# Side-chain replacements in an antibody Fv against a HicA family toxin

How do you grip a surface that offers charges, amides and glycine backbone, but few greasy side chains? That was the problem at this site on a bacterial HicA family toxin from a type II toxin-antitoxin system. Polar groups give up water when they are buried, and a binder has to repay that cost.

The target sequence: MNRGDLERHLRKHGCQLAREGGRHSIGENTGNGKEAAVPRHNPVKRNTARSICNDLGIPVPPGF

The starting Fv: VH: EVQLVESGGGLVQPGRSLKLSCLASGSTFSSYLMKWIRQAPGKGLEWVASIYPDGSRIYYADTVKGRFTISRDNARNTLYLQMTSLRSEDTALYYCAASGTTGDGSPKSFWGPGTVVTVSS VL: EIVLTQSPTTMAASPGEKVTLNCLASSSVQIVTWYQQKSGASPKLWIYGTDTLASGVPNRFSGSGSGTSYSLAISSMEAEDVATYYCLHYSGSGIWTFGAGTKLELK

In silico complex, binder last:
């Protein structure tokens, strides 16, 4: 999955990238306070993207 | 769906204390990010404090730090706001608000009707 | 610390008119959320993630923006849209910042 598309999906569901780490950013769901590590590299593997969405409590992207 | 009902508001003199409660019903309270938001008469919304579902993260507006304490009792489905050293500028309608997501992942926001706090000589 | 400046403070629109309400952030933010508050009622979540309508919000509403400039638009004003609209930013440290609101009235 393109990382830019993942970021757009996160923002559309009320999440934002709050903190930066070495290999990951921290995504935060502003609606429920859940967090997930988001890889900084591109592309993001489909299973990783699915896990991020599940950890944040948002829908997986269409076609997953 | 959660329903929220605030209580504990009233008329108090400056410098006094007051404790607000917010009782939740209808859904699992422990999964919600809880907030107090106030609205002075004829004015806009002002965030006061937030507490995360497990109580581990707590945040306050600068205007209330050191005077107000937010807490939650997940076993009793209740949110609290202990207010001390009250000032006239704390006069407002105090809303309890819950944030969370539904089973479809959509964000949800639930608000009580509010409880009025008046700080006046 | 982020300050949200909403303009105009008050706006009146006739039925069928296009309405645009503005929210300017003091520095770049990632998303803006909008709340609607009708007189005598509690606020309702209206738009989240900048451009996603909350459940039950009519499709005549839209949100847009990036960086420091955000807006809420109504393609065709209706009487039921009379309310005060607040933009909101979540700062990531649990700090919530509301704009001062725009009161939308029927002309």
């Amino acid at each position: 999955m393109n990382r830019g598309d993942l970021e757009r999906h996160l923002r559309k569901h009320g999440c934002q990238l709050a903190r930066e780490g070495g290999r990951h950013s921290i995504g935060e769901n502003t609606g429920n306070g859940k967090e997930a590590a988001v890889p900084r590299h591109n592309p993001v593997k489909r299973n990783t993207a699915r896990s991020i969405c599940n950890d944040l409590g948002i829908p997986v992207p269409p076609g997953f | 769906e959660v329903q929220l009902v605030e209580s504990g508001g009233g008329l108090v003199q400056p410098g006094r204390s007051l404790k607000l409660s917010c009782l939740a019903s209808g859904s699992t309270f422990s999964s919600y990010l809880m907030k107090w938001i106030r609205q002075a008469p004829g004015k806009g919304l002002e965030w006061v404090a937030s507490i995360y579902p497990d109580g581990s993260r707590i945040y306050y507006a600068d205007t209330v730090k050191g005077r107000f304490t937010i807490s939650r009792d997940n076993a009793r489905n209740t949110l609290y706001l202990q207010m001390t050293s009250l000032r006239s500028e704390d006069t407002a309608l105090y809303y309890c608000a819950a944030s969370g997501t539904t089973g479809d992942g959509s964000p949800k926001s639930f608000w009580g009707p509010g409880t009025v706090v008046t700080v006046s000589s | 610390e982020i300050v949200l400046t909403q303009s105009p403070t008050t706006m009146a629109a006739s039925p069928g008119e296009k309405v645009t309400l503005n929210c300017l952030a003091s520095s770049s933010v990632q998303i803006v959320t909008w709340y609607q508050q009708k007189s005598g009622a509690s606020p309702k979540l209206w738009i989240y993630g900048t451009d996603t309508l909350a459940s039950g919000v009519p499709n005549r509403f839209s949100g847009s923006g990036s960086g420091t400039s955000y807006s809420l638009a109504i393609s065709s004003m209706e009487a039921e849209d009379v309310a005060t609209y607040y933009c909101l930013h979540y700062s990531g440290s649990g700090i919530w910042t509301f704009g001062a609101g725009t009161k939308l009235e029927l002309k």

All structures and binding effects here were computed, not measured. Numbering runs sequentially along each chain and follows no antibody scheme. Each round tested a replacement against the best design so far, called the reference.

## Round 1: light-chain S93R

Light-chain Ser93, in CDR-L3, had no lasting contact with the target. For S93R, the model expected binding to hold, so the starting design remained the reference.

The arginine's backbone hydrogen-bonded to target Glu35, while heavy-chain Tyr52 lost its bond to target Glu28. These and other small rearrangements may have cancelled out.

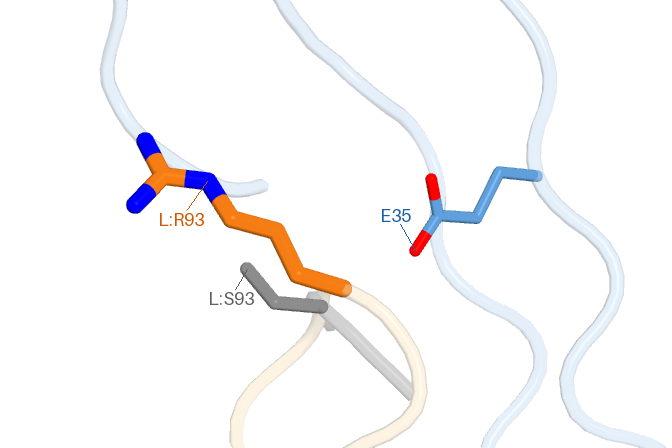
Light-chain S93R near target Glu35, with the old binder overlaid on the new pose, the old side chain gray, the new one orange and the target residue blue. Throughout, dashed lines are the polar contacts of just the one model drawn; the text counts only contacts that most of the models share.

## Round 2: light-chain Y90S

Light-chain Tyr90, in CDR-L3, lay against target Glu28 and Thr30, hydrogen-bonded to Glu28 and used its backbone to bond to Gln16. Predicted binding after Y90S was better, and this design became the reference.

Serine kept the Gln16 and Thr30 contacts but let go of Glu28, which also lost its salt bridge to heavy-chain Arg57. Those losses do not explain a gain, though the ring may have been crowding the site.

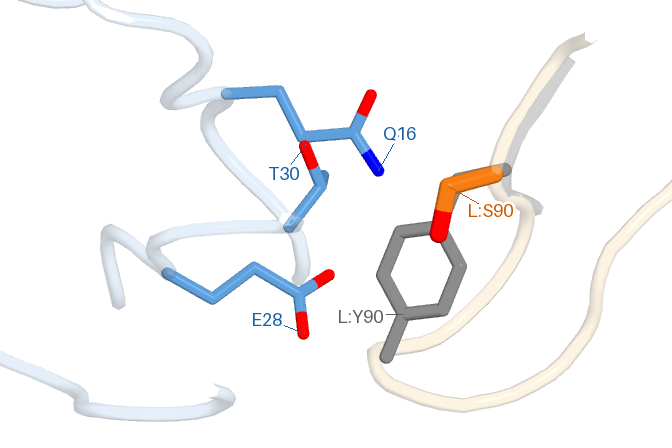
Light-chain Y90S with target Gln16, Glu28 and Thr30.

## Round 3: heavy-chain R57Q

Heavy-chain Arg57, in CDR-H2, formed a salt bridge with target Glu35. Were the binder to take on R57Q, the predicted result would be a large loss of binding, so arginine stayed.

The variant could not be placed reliably on the target. Glutamine is shorter and neutral, so losing the charge pair was a plausible cause.

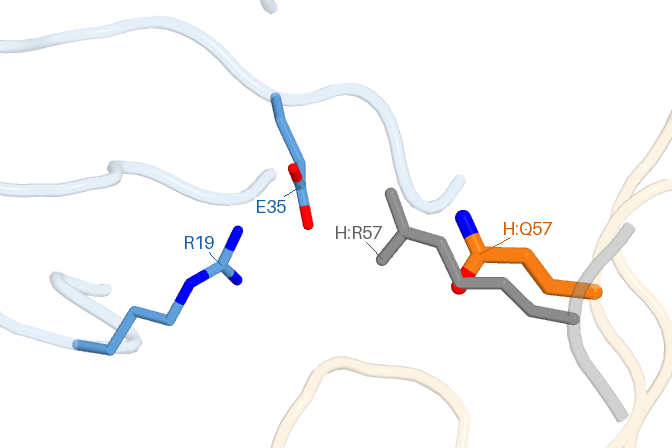
Heavy-chain R57Q with target Arg19 and Glu35.

## Round 4: heavy-chain T101V

Heavy-chain Thr101, in CDR-H3, only grazed target Asn29, Asn32 and Gly57. For T101V, the model expected binding to fall sharply, and the replacement was dropped.

No dependable structure emerged. Valine is about the size of threonine but has a methyl in place of the hydroxyl, which suggests that polarity mattered beside the target's asparagines.

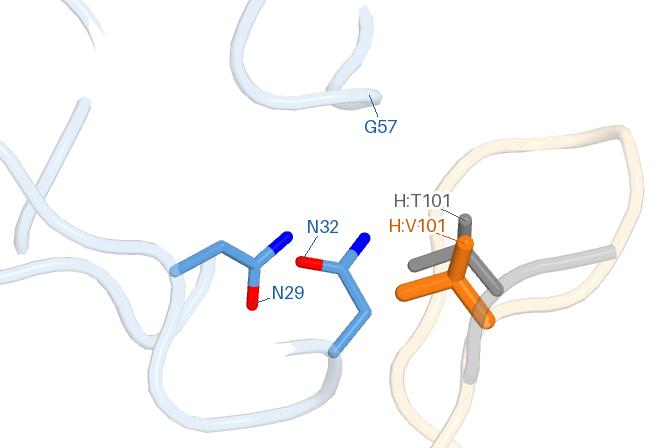
Heavy-chain T101V with target Asn29, Asn32 and Gly57.

## Round 5: heavy-chain G100Y

Heavy-chain Gly100, in CDR-H3, shared a backbone-to-backbone hydrogen bond with target Gly31. Computed binding after G100Y was far worse than that of the reference, which was kept.

The modelled complex was too uncertain to interpret. Glycine allows close approach and unusual backbone angles, and tyrosine may have prevented either.

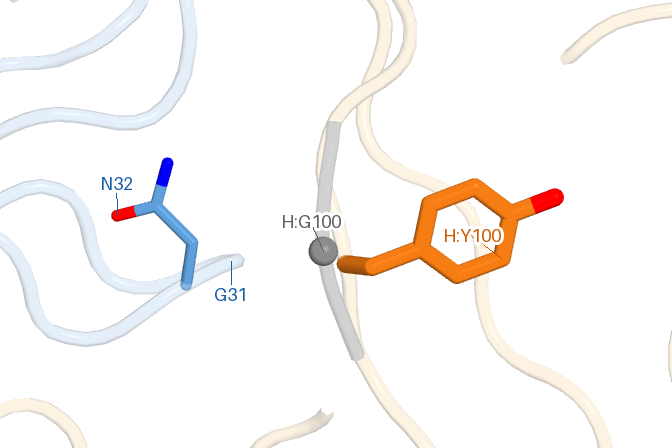
Heavy-chain G100Y with target Gly31 and Asn32.

## Round 6: light-chain S93G

In the current reference, light-chain Ser93 hydrogen-bonded to target Glu28 through both backbone and side chain. Taking on S93G was predicted to leave binding about the same, and it was not adopted.

Glycine preserved the backbone bond, so the serine hydroxyl apparently contributed little.

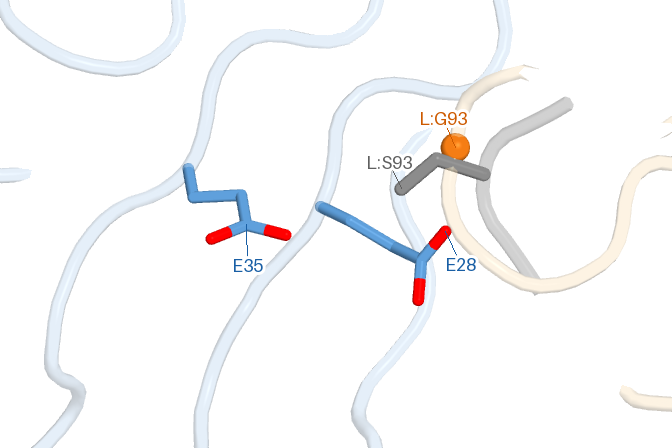
Light-chain S93G with target Glu28 and Glu35.

## Round 7: heavy-chain P107I

Heavy-chain Pro107, in CDR-H3, made no consistent contact with the target. For P107I, the model expected binding to rise, and it joined light-chain Y90S in the reference.

Isoleucine settled against target Gly31, although heavy-chain Leu33 lost its packing with target Asn32. A glycine leaves its backbone open to being covered by a nonpolar side chain, which probably helped. Removing proline may also have relaxed the loop.

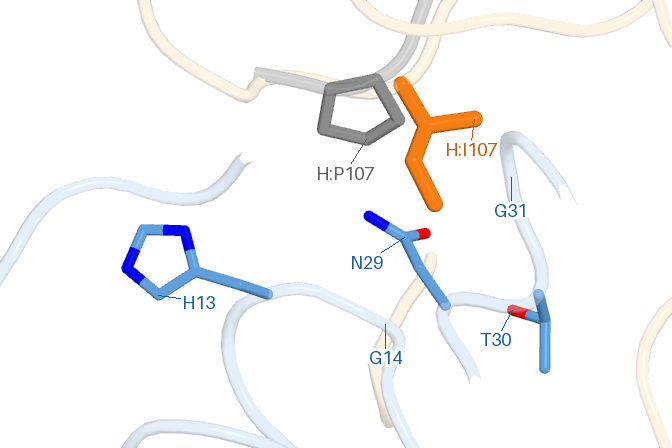
Heavy-chain P107I with target His13, Gly14, Asn29, Thr30 and Gly31.

## Round 8: heavy-chain G100L

Heavy-chain Gly100 still made its backbone bond to target Gly31. Predicted binding after G100L was worse than that of the reference, so glycine stayed.

Leucine lost that bond and found no stable contact of its own, while heavy-chain Arg57 came close to the similarly charged target Arg19. Together with the tyrosine result, this suggested that bulk here interfered with backbone pairing.

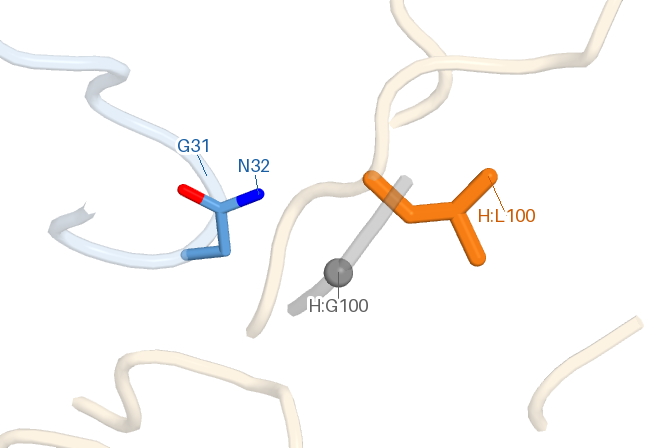
Heavy-chain G100L with target Gly31 and Asn32.

## Round 9: light-chain Y48S

Light-chain Tyr48, a framework residue, rested against target His13. Were the binder to take on Y48S, the modelled result would be a large loss of binding. The reference was unchanged.

Serine made no steady contact, probably because it was too short to replace the broad surface that the ring had offered the histidine.

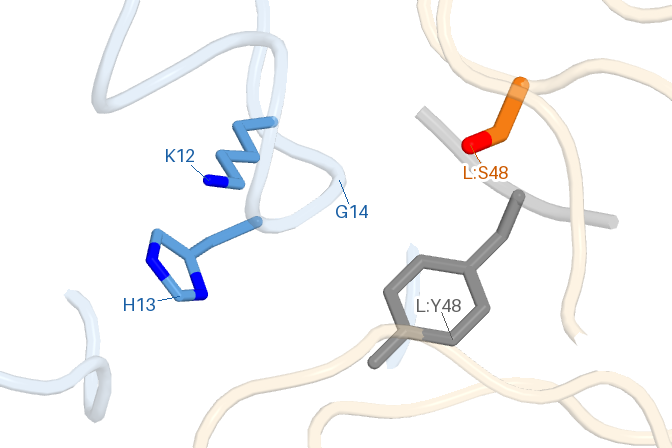
Light-chain Y48S with target Lys12, His13 and Gly14.

## Round 10: light-chain T52R

Light-chain Thr52, in CDR-L2, hydrogen-bonded to the backbone of target Lys12. For T52R, the model expected binding to drop steeply, and threonine was retained.

Arginine kept the bond and added packing against target His13, but the binder shifted. Heavy-chain Tyr52 traded target Glu28 and Gly33 for Glu35, and heavy-chain Arg57 gained a salt bridge to target Glu20. Accommodating the long side chain seemingly cost more than the new contacts returned.

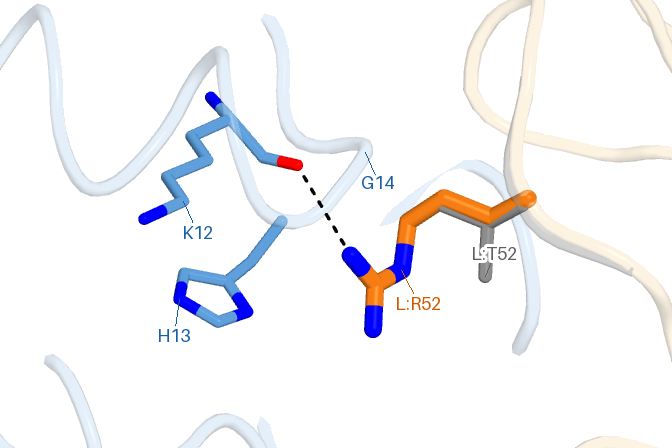
Light-chain T52R with target Lys12, His13 and Gly14, the old binder overlaid on the new pose.

## Round 11: light-chain G49L

Light-chain Gly49, in CDR-L2, lightly brushed target Arg11, Lys12 and Gly14. Computed binding after G49L was far worse than that of the reference, and it was discarded.

There was no trustworthy pose to inspect. The gap beside the end of the target's helix may have been too narrow for leucine.

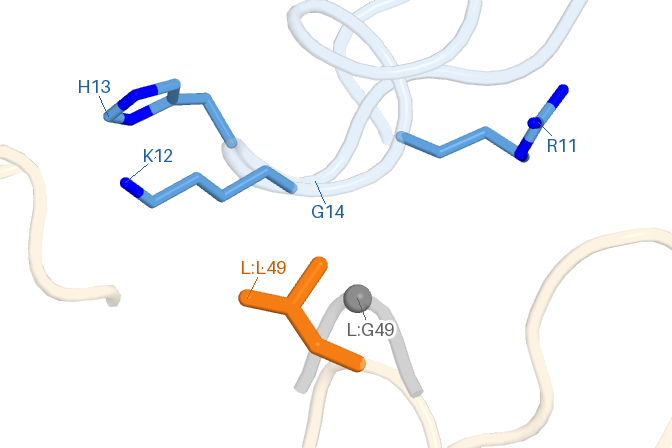
Light-chain G49L with target Arg11, Lys12, His13 and Gly14.

## Round 12: light-chain S93R

By now, light-chain Ser93 hydrogen-bonded to target Glu28 and the backbones of Asn29 and Gly33, and leaned on Thr30. Taking on S93R in this background was predicted to improve binding, and it was carried forward.

Arginine had no persistent target contact, so the contacts do not explain the gain. The same replacement had been neutral before light-chain Y90S and heavy-chain P107I were present, but which of them changed its effect was not isolated.

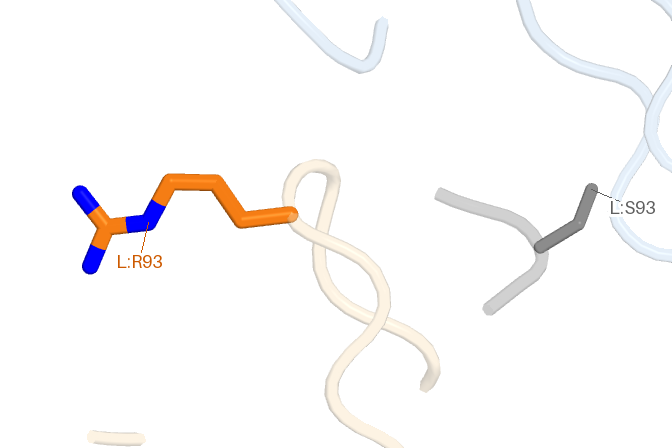
Light-chain S93R, the old binder overlaid on the new pose, with no target residue near enough to draw.

## Round 13: heavy-chain S99D

Heavy-chain Ser99, in CDR-H3, hydrogen-bonded to the backbone of target Gly31. For S99D, the model expected binding to fall a long way, so serine stayed.

Aspartate hardly reached Gly31. Despite new contacts elsewhere, heavy-chain Gly100 and Thr101 lost their bonds to target Gly31 and Asn32. A carboxylate cannot donate a hydrogen bond as a hydroxyl does and is costly to bury, which probably unsettled the loop.

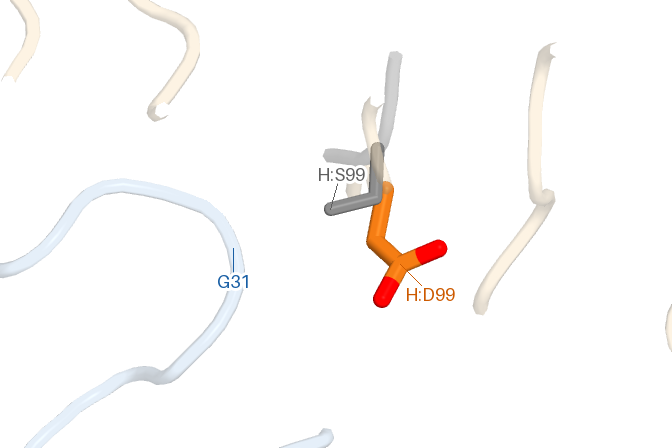
Heavy-chain S99D with target Gly31, the old binder overlaid on the new pose.

## Round 14: light-chain G49T

Light-chain Gly49, just within reach of target Arg11, Lys12 and Gly14, was next replaced by threonine. Predicted binding was far worse than that of the reference, which stood.

Threonine packed against Lys12 and Gly14, but light-chain Tyr48 lost target His13 and light-chain Thr52 lost its bond to target Lys12. The branched side chain likely wedged its neighbors away.

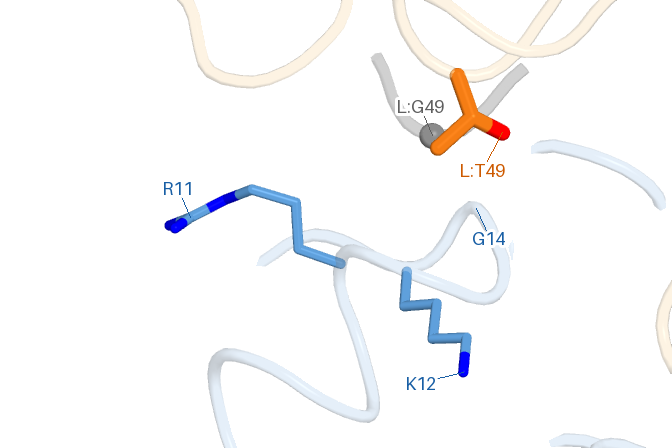
Light-chain G49T with target Arg11, Lys12 and Gly14.

## Round 15: light-chain Q30Y

Light-chain Gln30, in CDR-L1, lay along target Gln16 and Leu17 and hydrogen-bonded to the Leu17 backbone. Were the binder to take on Q30Y, no real change in binding would be expected, so glutamine remained.

Tyrosine kept the packing, lost the bond and reached target Arg11. The extra surface plausibly offset the missing hydrogen bond.

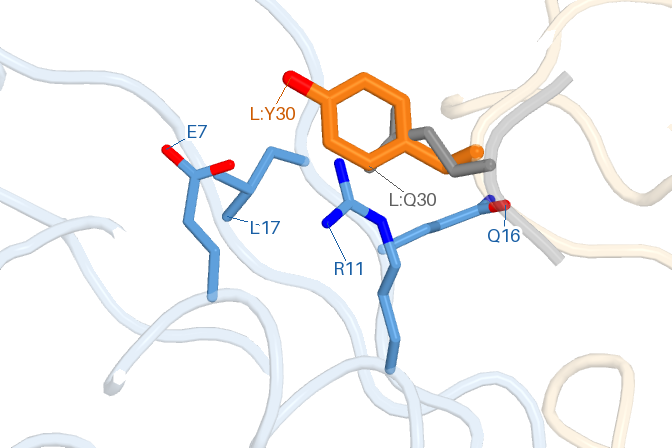
Light-chain Q30Y with target Glu7, Arg11, Gln16 and Leu17.

## Round 16: light-chain G49S

Serine was also tried in place of light-chain Gly49, with its faint contacts to target Arg11, Lys12 and Gly14. The model expected binding to fall, and glycine was kept.

Serine hydrogen-bonded to the Gly14 backbone, yet light-chain Tyr48 and Thr52 lost the same contacts as with threonine. The penalty was milder than for threonine or leucine, consistent with a shortage of space.

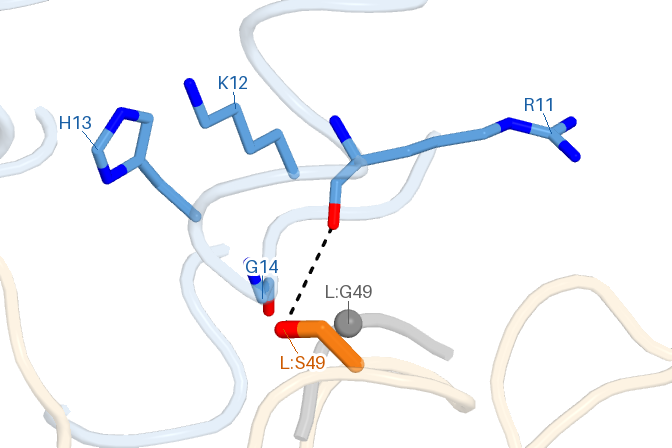
Light-chain G49S with target Arg11, Lys12, His13 and Gly14.

## Round 17: light-chain D51N

Light-chain Asp51, in CDR-L2, formed a salt bridge with target Lys12. Computed binding after D51N was on par with that of the reference, and aspartate was left in place.

Asparagine held no lasting contact. The salt bridge may have earned little more than it cost to strip water from its charges.

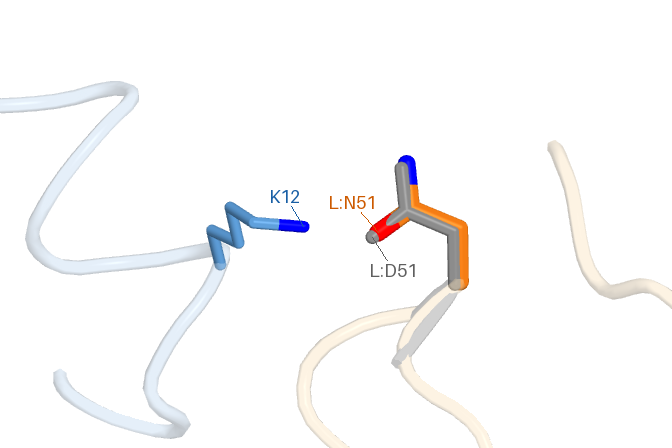
Light-chain D51N with target Lys12.

## The resulting design and what this target wants

The best design combined light-chain Y90S/S93R with heavy-chain P107I. It was predicted to bind far better than the start, and its interface was modelled with confidence.

Its sequence: VH: EVQLVESGGGLVQPGRSLKLSCLASGSTFSSYLMKWIRQAPGKGLEWVASIYPDGSRIYYADTVKGRFTISRDNARNTLYLQMTSLRSEDTALYYCAASGTTGDGSIKSFWGPGTVVTVSS VL: EIVLTQSPTTMAASPGEKVTLNCLASSSVQIVTWYQQKSGASPKLWIYGTDTLASGVPNRFSGSGSGTSYSLAISSMEAEDVATYYCLHSSGRGIWTFGAGTKLELK

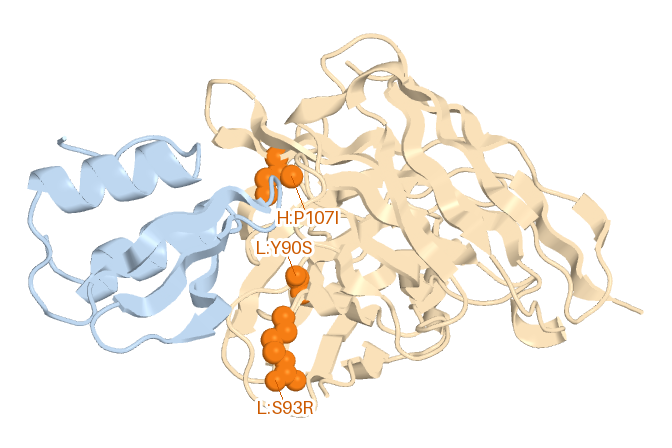
The whole final complex, with the target pale blue, the binder pale orange and the side chains that differ from the start shown as orange spheres.

At the target's Gly31 and Asn32, the predictions favored a close, uncharged fit from heavy-chain Ser99, Gly100 and Thr101, whose side chain hydrogen-bonded to Asn32 in the final model. Heavy-chain Ile107 added nonpolar cover, and heavy-chain Arg57 supplied a long, positive partner for target Glu35.

At the target's helix, they favored aromatic light-chain Tyr48 against target His13, no side chain at light-chain position 49 and compact light-chain Thr52 beside the target Lys12 backbone. Light-chain position 90 did better with serine than tyrosine. Light-chain positions 30 and 51 tolerated the replacements tried, while light-chain Arg93 helped only in the later background.

The predictions argued against filling in either binder glycine, putting an acid at heavy-chain 99, or removing the hydroxyl at heavy-chain 101, the charge at heavy-chain 57 or the ring at light-chain 48. They also disfavored larger side chains at light-chain 49 and 52, where new contacts came at the expense of the existing fit.